The target is GDP/GTP pyrophosphokinase from Enterobacterales: MADSGEMLDEVRSQVFDDRVYVFTPKGDVVDLPAGSTPLDFAYHIHSDVGHRCIGAKIGGRIVPFTYQLQMGDQIEIITQKQPKP

Our starting nanobody, numbered sequentially like the target, is: QVQLVESGGGLVQAGGSLRLSCAASGFTSDNRIMAWYRQAPGKEREWVAAISWEEGDTRYADSVKGRFTISRDNAKNTVYLQMNSLKPEDTAVYYCNVLYVDEDGDLYEYWGQGTQVTVSA

Predicted structure:
Amino acid sequence: MADSGEMLDEVRSQVFDDRVYVFTPKGDVVDLPAGSTPLDFAYHIHSDVGHRCIGAKIGGRIVPFTYQLQMGDQIEIITQKQPKP
Amino acid sequence: QVQLVESGGGLVQAGGSLRLSCAASGFTSDNRIMAWYRQAPGKEREWVAAISWEEGDTRYADSVKGRFTISRDNAKNTVYLQMNSLKPEDTAVYYCNVLYVDEDGDLYEYWGQGTQVTVSA
Repeated sequence: MADSGEMLDEVRSQVFDDRVYVFTPKGDVVDLPAGSTPLDFAYHIHSDVGHRCIGAKIGGRIVPFTYQLQMGDQIEIITQKQPKP
Repeated sequence: QVQLVESGGGLVQAGGSLRLSCAASGFTSDNRIMAWYRQAPGKEREWVAAISWEEGDTRYADSVKGRFTISRDNAKNTVYLQMNSLKPEDTAVYYCNVLYVDEDGDLYEYWGQGTQVTVSA
């Protein structure tokens, strides 16, 4: 028999693949479509954040823009530097 | 420990090409984003291009898209900026930049000394 855990994970994946829930560094929850990337997250926060995004940090690691966000990820967007006035 | 050394700058006529190099040392991991910035006289430093080290994902400022290409050589720990179709407006000191994440998840930033690019009309 397929073990219960494997079948449950498959069902969860199919049923909940429409959404992924991730966190800001402050702990706020962000609800995004499954398959969303750090760039999608950045634009969801604000269009300026998306435009200035040059990377993202998740779990202490810099991730590629093609990384697909996982349930529970905490995402820090890295933006290009702006000069001080 | 981390050091960035730019090279490849010089004087070039408009329409010409240059390739900048940024040799990096002192890293123990691929957990970083490398970038080029530039600063023209009397202007603020502006971002030009970035590349994630591990995956090679690239992004460019609108003013250089289609003309500049950022790339890396993992074996030489070196980042390049190929600059084609150069314009006088590209005249600036070009700086290599790295954003490095250590084992504790802390983000650090390092800059090179800069290399002058001058594009004559």

Every structure and change in binding here comes from a computer prediction, with nothing measured in the lab.

We begin by mutating the binder's Ser52 to Ile, Leu99 to Ile and Val101 to Ala. Ser52 has no steady partner, Leu99 grazes the target, and Val101 rests against target Lys57 and Ile62. Per the model, the trio probably enhances recognition, so it becomes the running best. Ile52 now meets target Val63, Pro64 and Phe65, Ile99 meets target Ile78, and Ala101 keeps only faint contact. Added hydrophobic packing may explain the gain, though we can't credit any one mutation.

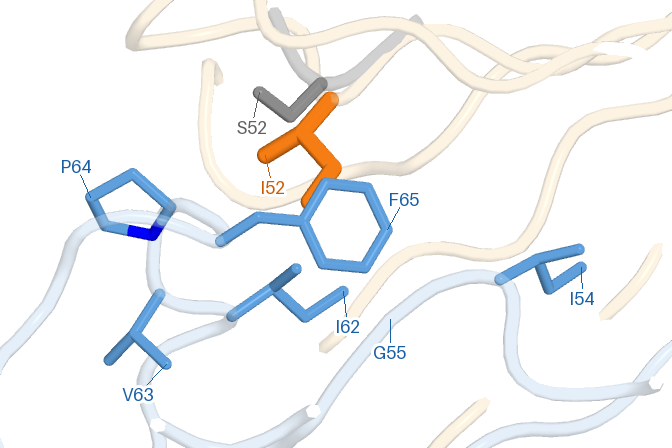
Ser52 to Ile, with the old side chain gray, the new one orange, and target residues including Val63, Pro64 and Phe65 blue. In every panel, a dashed line is a polar contact in that particular model; only those that persist from model to model count as bonds in the text.

The next round takes binder Asn31 to Gly, Ile52 to Gln, Gly105 to Arg and Leu107 to Phe. Asn31 hydrogen-bonds to the target backbone at Gly60 and Ile62, Ile52 covers its hydrophobic patch, and Gly105 and Leu107 both contact target Lys57. Think of this set as a predicted downgrade to binding. The model can't place the variant reliably, so the cause stays open.

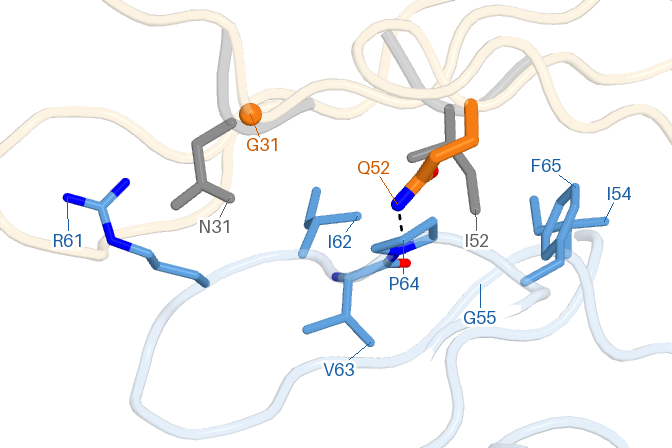
Ile52 to Gln and Asn31 to Gly, near target Arg61 through Phe65.

Now we change binder Ile99, which leans on target Ile78, to Phe. With Phe present, modelled binding appears greatly diminished. No dependable complex emerges, but since both Leu and Ile are accommodated here, the ring may be too bulky.

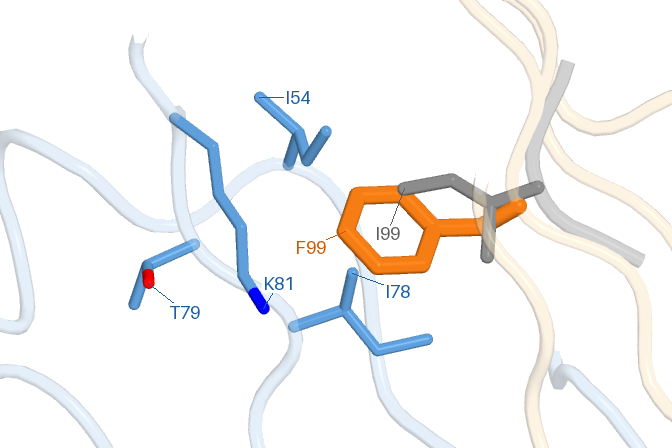
Ile99 to Phe, with target Ile54, Ile78, Thr79 and Lys81.

Next come binder Asn31 to Met, Ile33 to Met and Arg59 to Tyr. Asn31 makes its backbone bonds, Ile33 sits against target Ile54, Ile62 and Ile78, and Arg59 hydrogen-bonds to the backbone of target Gly50 and Cys53. Scoring these mutations suggests poorer predicted binding. The variant's placement is uncertain, so lost hydrogen bonds are only a guess.

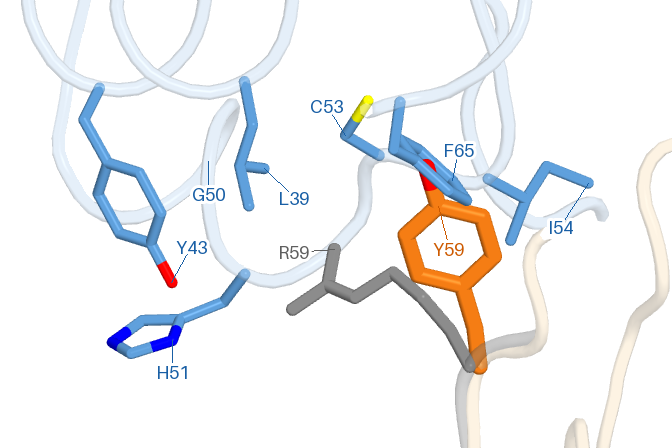
Arg59 to Tyr, laid onto the earlier design's pose, near target Gly50, Cys53 and Phe65.

What about binder Glu54 to Ser? The glutamate forms a salt bridge with target Arg61. Given this mutation, the variant is expected to surpass the running best in binding, and we keep it. Ser54 only brushes Arg61, while binder Asp30 takes over the salt bridge, perhaps from a more favorable position.

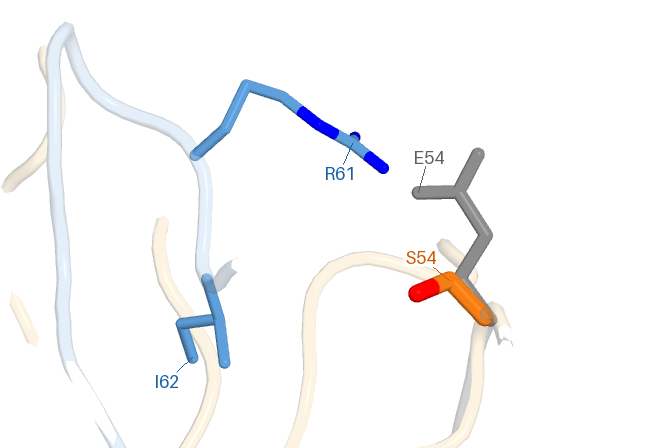
Glu54 to Ser, beside target Arg61 and Ile62.

We return to binder Ile52, lying against target Val63, Pro64 and Phe65, and mutate it to Leu. Per the model, this probably impairs recognition severely, and no trustworthy arrangement is found. Leu is just as large and about as greasy, so the site may depend on isoleucine's branching near the backbone.

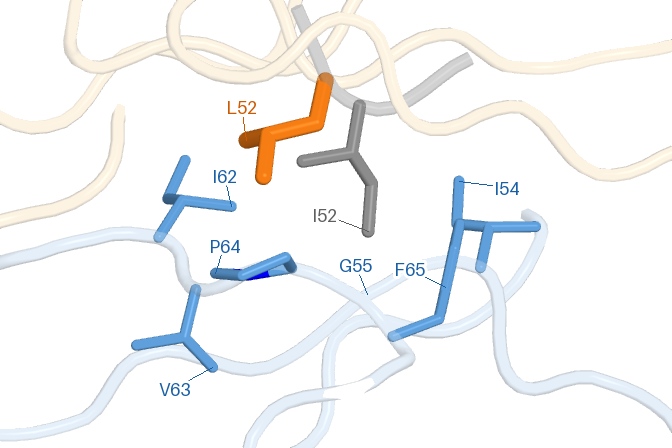
Ile52 to Leu, with target Ile62 through Phe65.

This round changes binder Ile33, nestled among target Ile54, Ile62 and Ile78, to Glu. Think of it as a downgrade to computed binding. Glu33 merely skims those residues, and binder Tyr37 and Ala50 lose their contacts too. A charge is probably costly to bury among isoleucines.

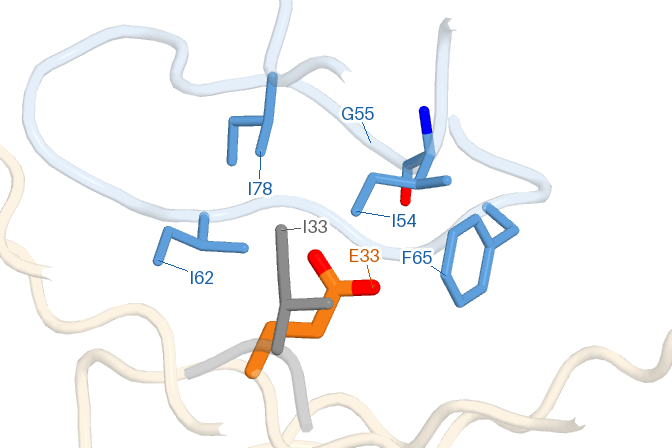
Ile33 to Glu, among target Ile54, Ile62, Phe65 and Ile78.

Now take binder Leu107 to Ile. The leucine touches target Lys57 and Ile78. In the presence of Ile, predicted binding appears diminished. The new side chain keeps Lys57 but loses Ile78, suggesting that leucine's shape gives it the needed reach.

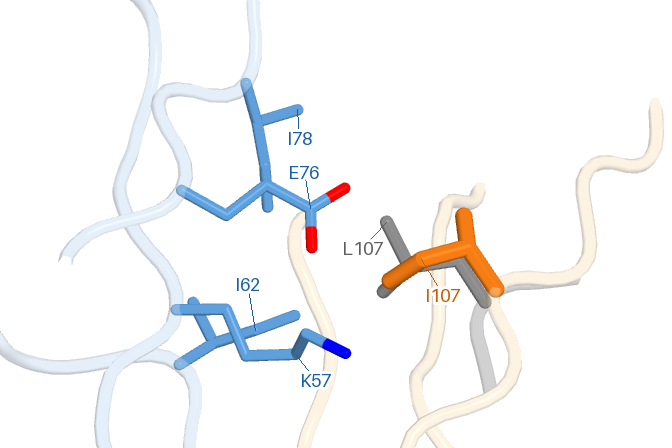
Leu107 to Ile, with target Lys57, Ile62, Glu76 and Ile78.

Next is binder Glu109 to Asp. In the running best, this glutamate lies along target Lys81 and forms a salt bridge with it. Scoring the mutation suggests much better predicted binding, so we carry it forward. Asp109 keeps both interactions, and binder Ile99 now reaches Lys81 as well. The shorter acid may hold the lysine more snugly against the binder.

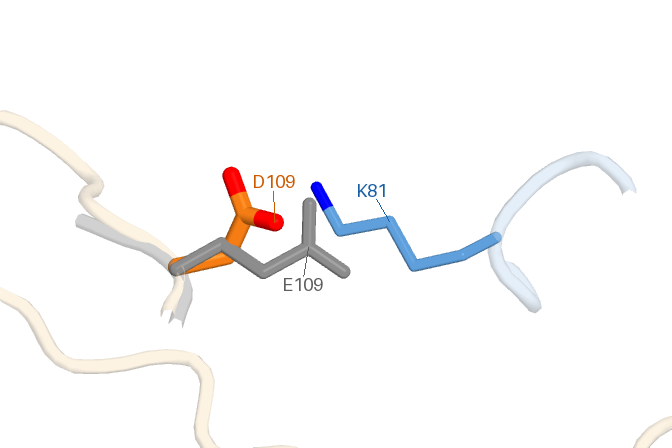
Glu109 to Asp, beside target Lys81.

We then mutate binder Glu55, which rests on target Pro64, to Trp. Given Trp, the variant is expected to roughly equal the running best in binding, and we stay with Glu. Trp55 adds contact with target Val63 and a hydrogen bond to the backbone of target Ile62, so extra contacts alone don't guarantee a gain.

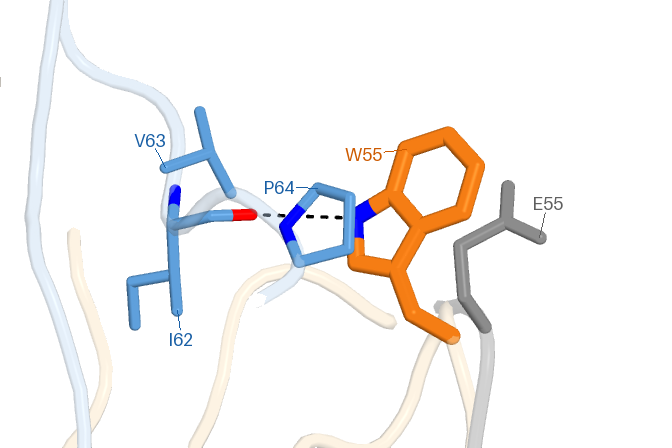
Glu55 to Trp, with target Ile62, Val63 and Pro64.

Consider binder Glu103 to Asp, at a position with no steady target contact. Per the model, this probably leaves recognition intact, and the running best stands. Asp finds no lasting partner either, which likely explains the tie.

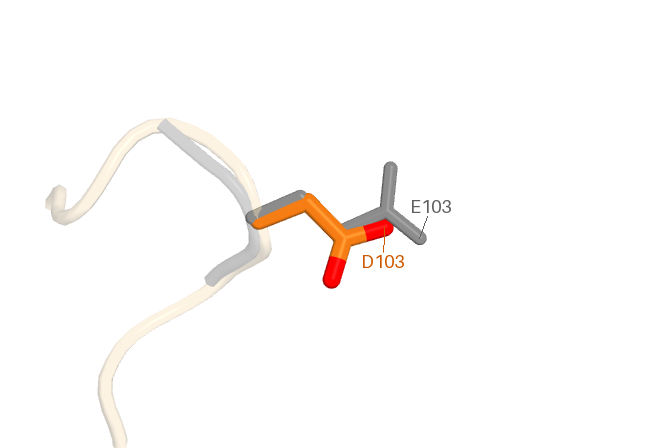
Glu103 to Asp, with no target residue close enough to draw.

Now binder Arg32, which just grazes target Ile62, goes to Tyr. Think of this as a predicted step down in binding. Tyr32 grazes the same residue, so the contacts don't explain the loss.

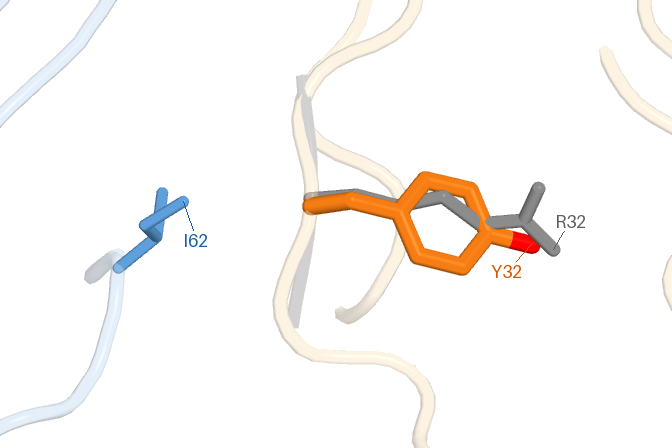
Arg32 to Tyr, near target Ile62.

This round combines binder Ser54 to Gly, Asp57 to Ser and Asn97 to Asp. Ser54 and Asn97 lightly touch target Ile62 and Lys81 respectively, while Asp57 lies against target Pro64 and Phe65, bonding to the latter's backbone. With all three present, modelled binding appears sharply diminished. Asp97 gains a salt bridge to Lys81, but Gly54 has no steady contact, Ser57 loses Pro64, and binder Ile33 slips off target Ile54. Looser packing may outweigh the new charge pair, though we can't apportion blame.

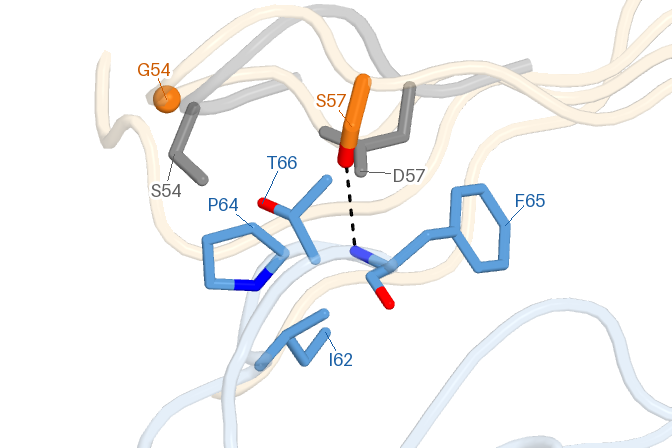
Asp57 to Ser and Ser54 to Gly, with target Ile62, Pro64, Phe65 and Thr66.

Next we change binder Gly105, whose backbone hydrogen-bonds to target Lys57, to Glu. Scoring it suggests essentially unchanged binding in the model, so Gly stays. The bond survives, presumably because it needs no particular side chain.

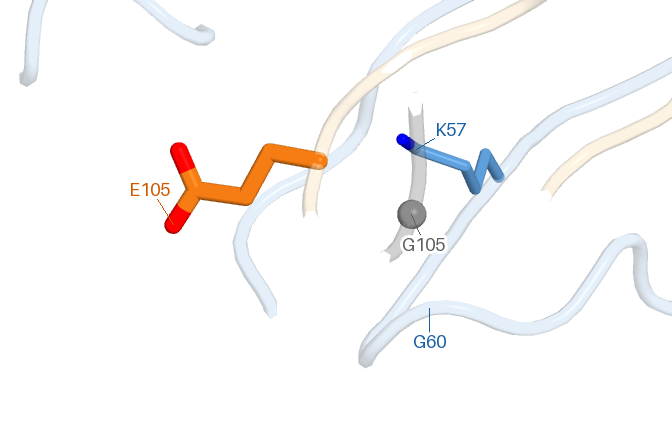
Gly105 to Glu, near target Lys57 and Gly60.

Now we combine binder Glu55 to Trp, Glu103 to Asp, Asp106 to Pro and Tyr108 to Pro. Of the old residues, only Glu55 has a steady partner, target Pro64. Given these mutations, the variant is expected to bind better than the running best, and it takes over. Trp55 repeats its earlier contacts, and target Lys57 now bonds to the backbone of binder Ala101 and Asp103 instead of Gly105. Neither proline steadily touches the target. Since the other two mutations are neutral alone, the prolines may help by reshaping CDR3, but no variant isolates them.

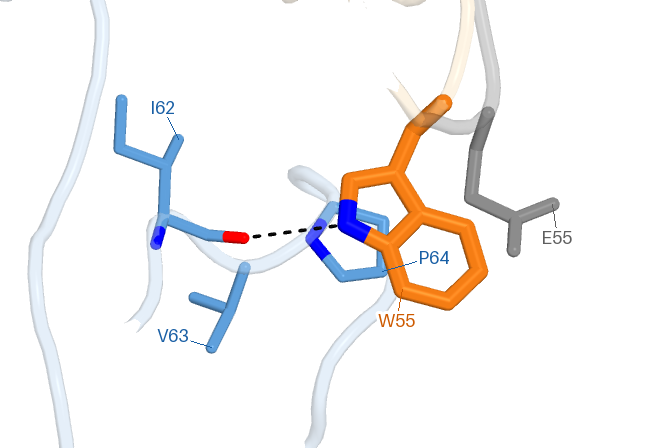
Glu55 to Trp, alongside target Ile62, Val63 and Pro64.

We take binder Asp103, with its backbone bond to target Lys57, back to Glu. Per the model, recognition probably stays as it is, and we keep Asp. The bond persists, suggesting that either acid serves here.

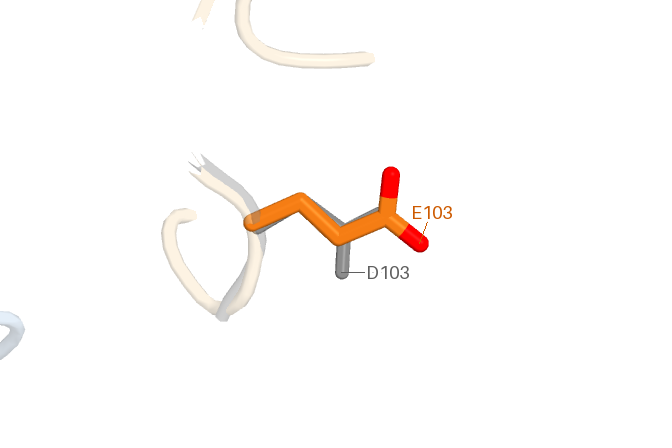
Asp103 to Glu, with no target residue near enough to show.

So our best design carries Ile52, Ser54, Trp55, Ile99, Ala101, Asp103, Pro106, Pro108 and Asp109, and is predicted to bind far better than the start, in a confidently modelled complex. Its sequence is: QVQLVESGGGLVQAGGSLRLSCAASGFTSDNRIMAWYRQAPGKEREWVAAIIWSWGDTRYADSVKGRFTISRDNAKNTVYLQMNSLKPEDTAVYYCNVIYADDDGPLPDYWGQGTQVTVSA

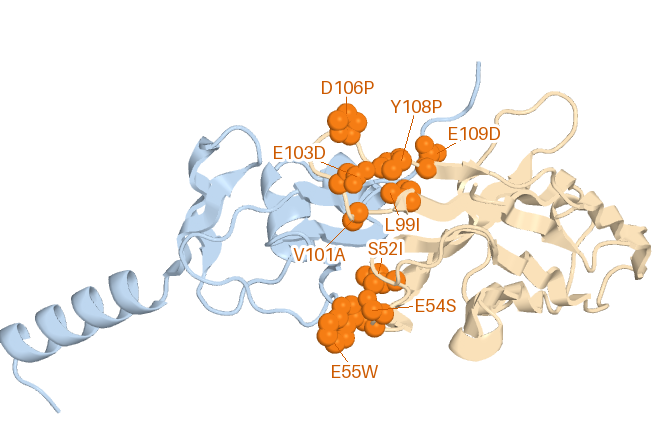
The whole final complex, target pale blue and binder pale orange, with side chains that differ from the start as orange spheres.

What does this target want from a binder? The predictions favor precisely shaped aliphatic side chains: binder Ile33 against target Ile54, Ile62 and Ile78, binder Ile52 against target Ile62 and Phe65, and binder Ile99 and Leu107 against target Ile78. Around that core, they favor acids facing the target's basic residues, especially a short Asp109 at target Lys81, along with Asp30 at target Arg61 when binder position 54 is Ser.

The favored designs also keep binder Asn31, Tyr37, Asp57 and Arg59 hydrogen-bonded to the target's backbone, and offer CDR3 backbone to target Lys57, with some freedom of side chain at binder positions 103 and 105. On the binder, the predictions argue against an acid at 33, aromatic rings at 32 or 99, and treating Leu and Ile as interchangeable at 52 or 107.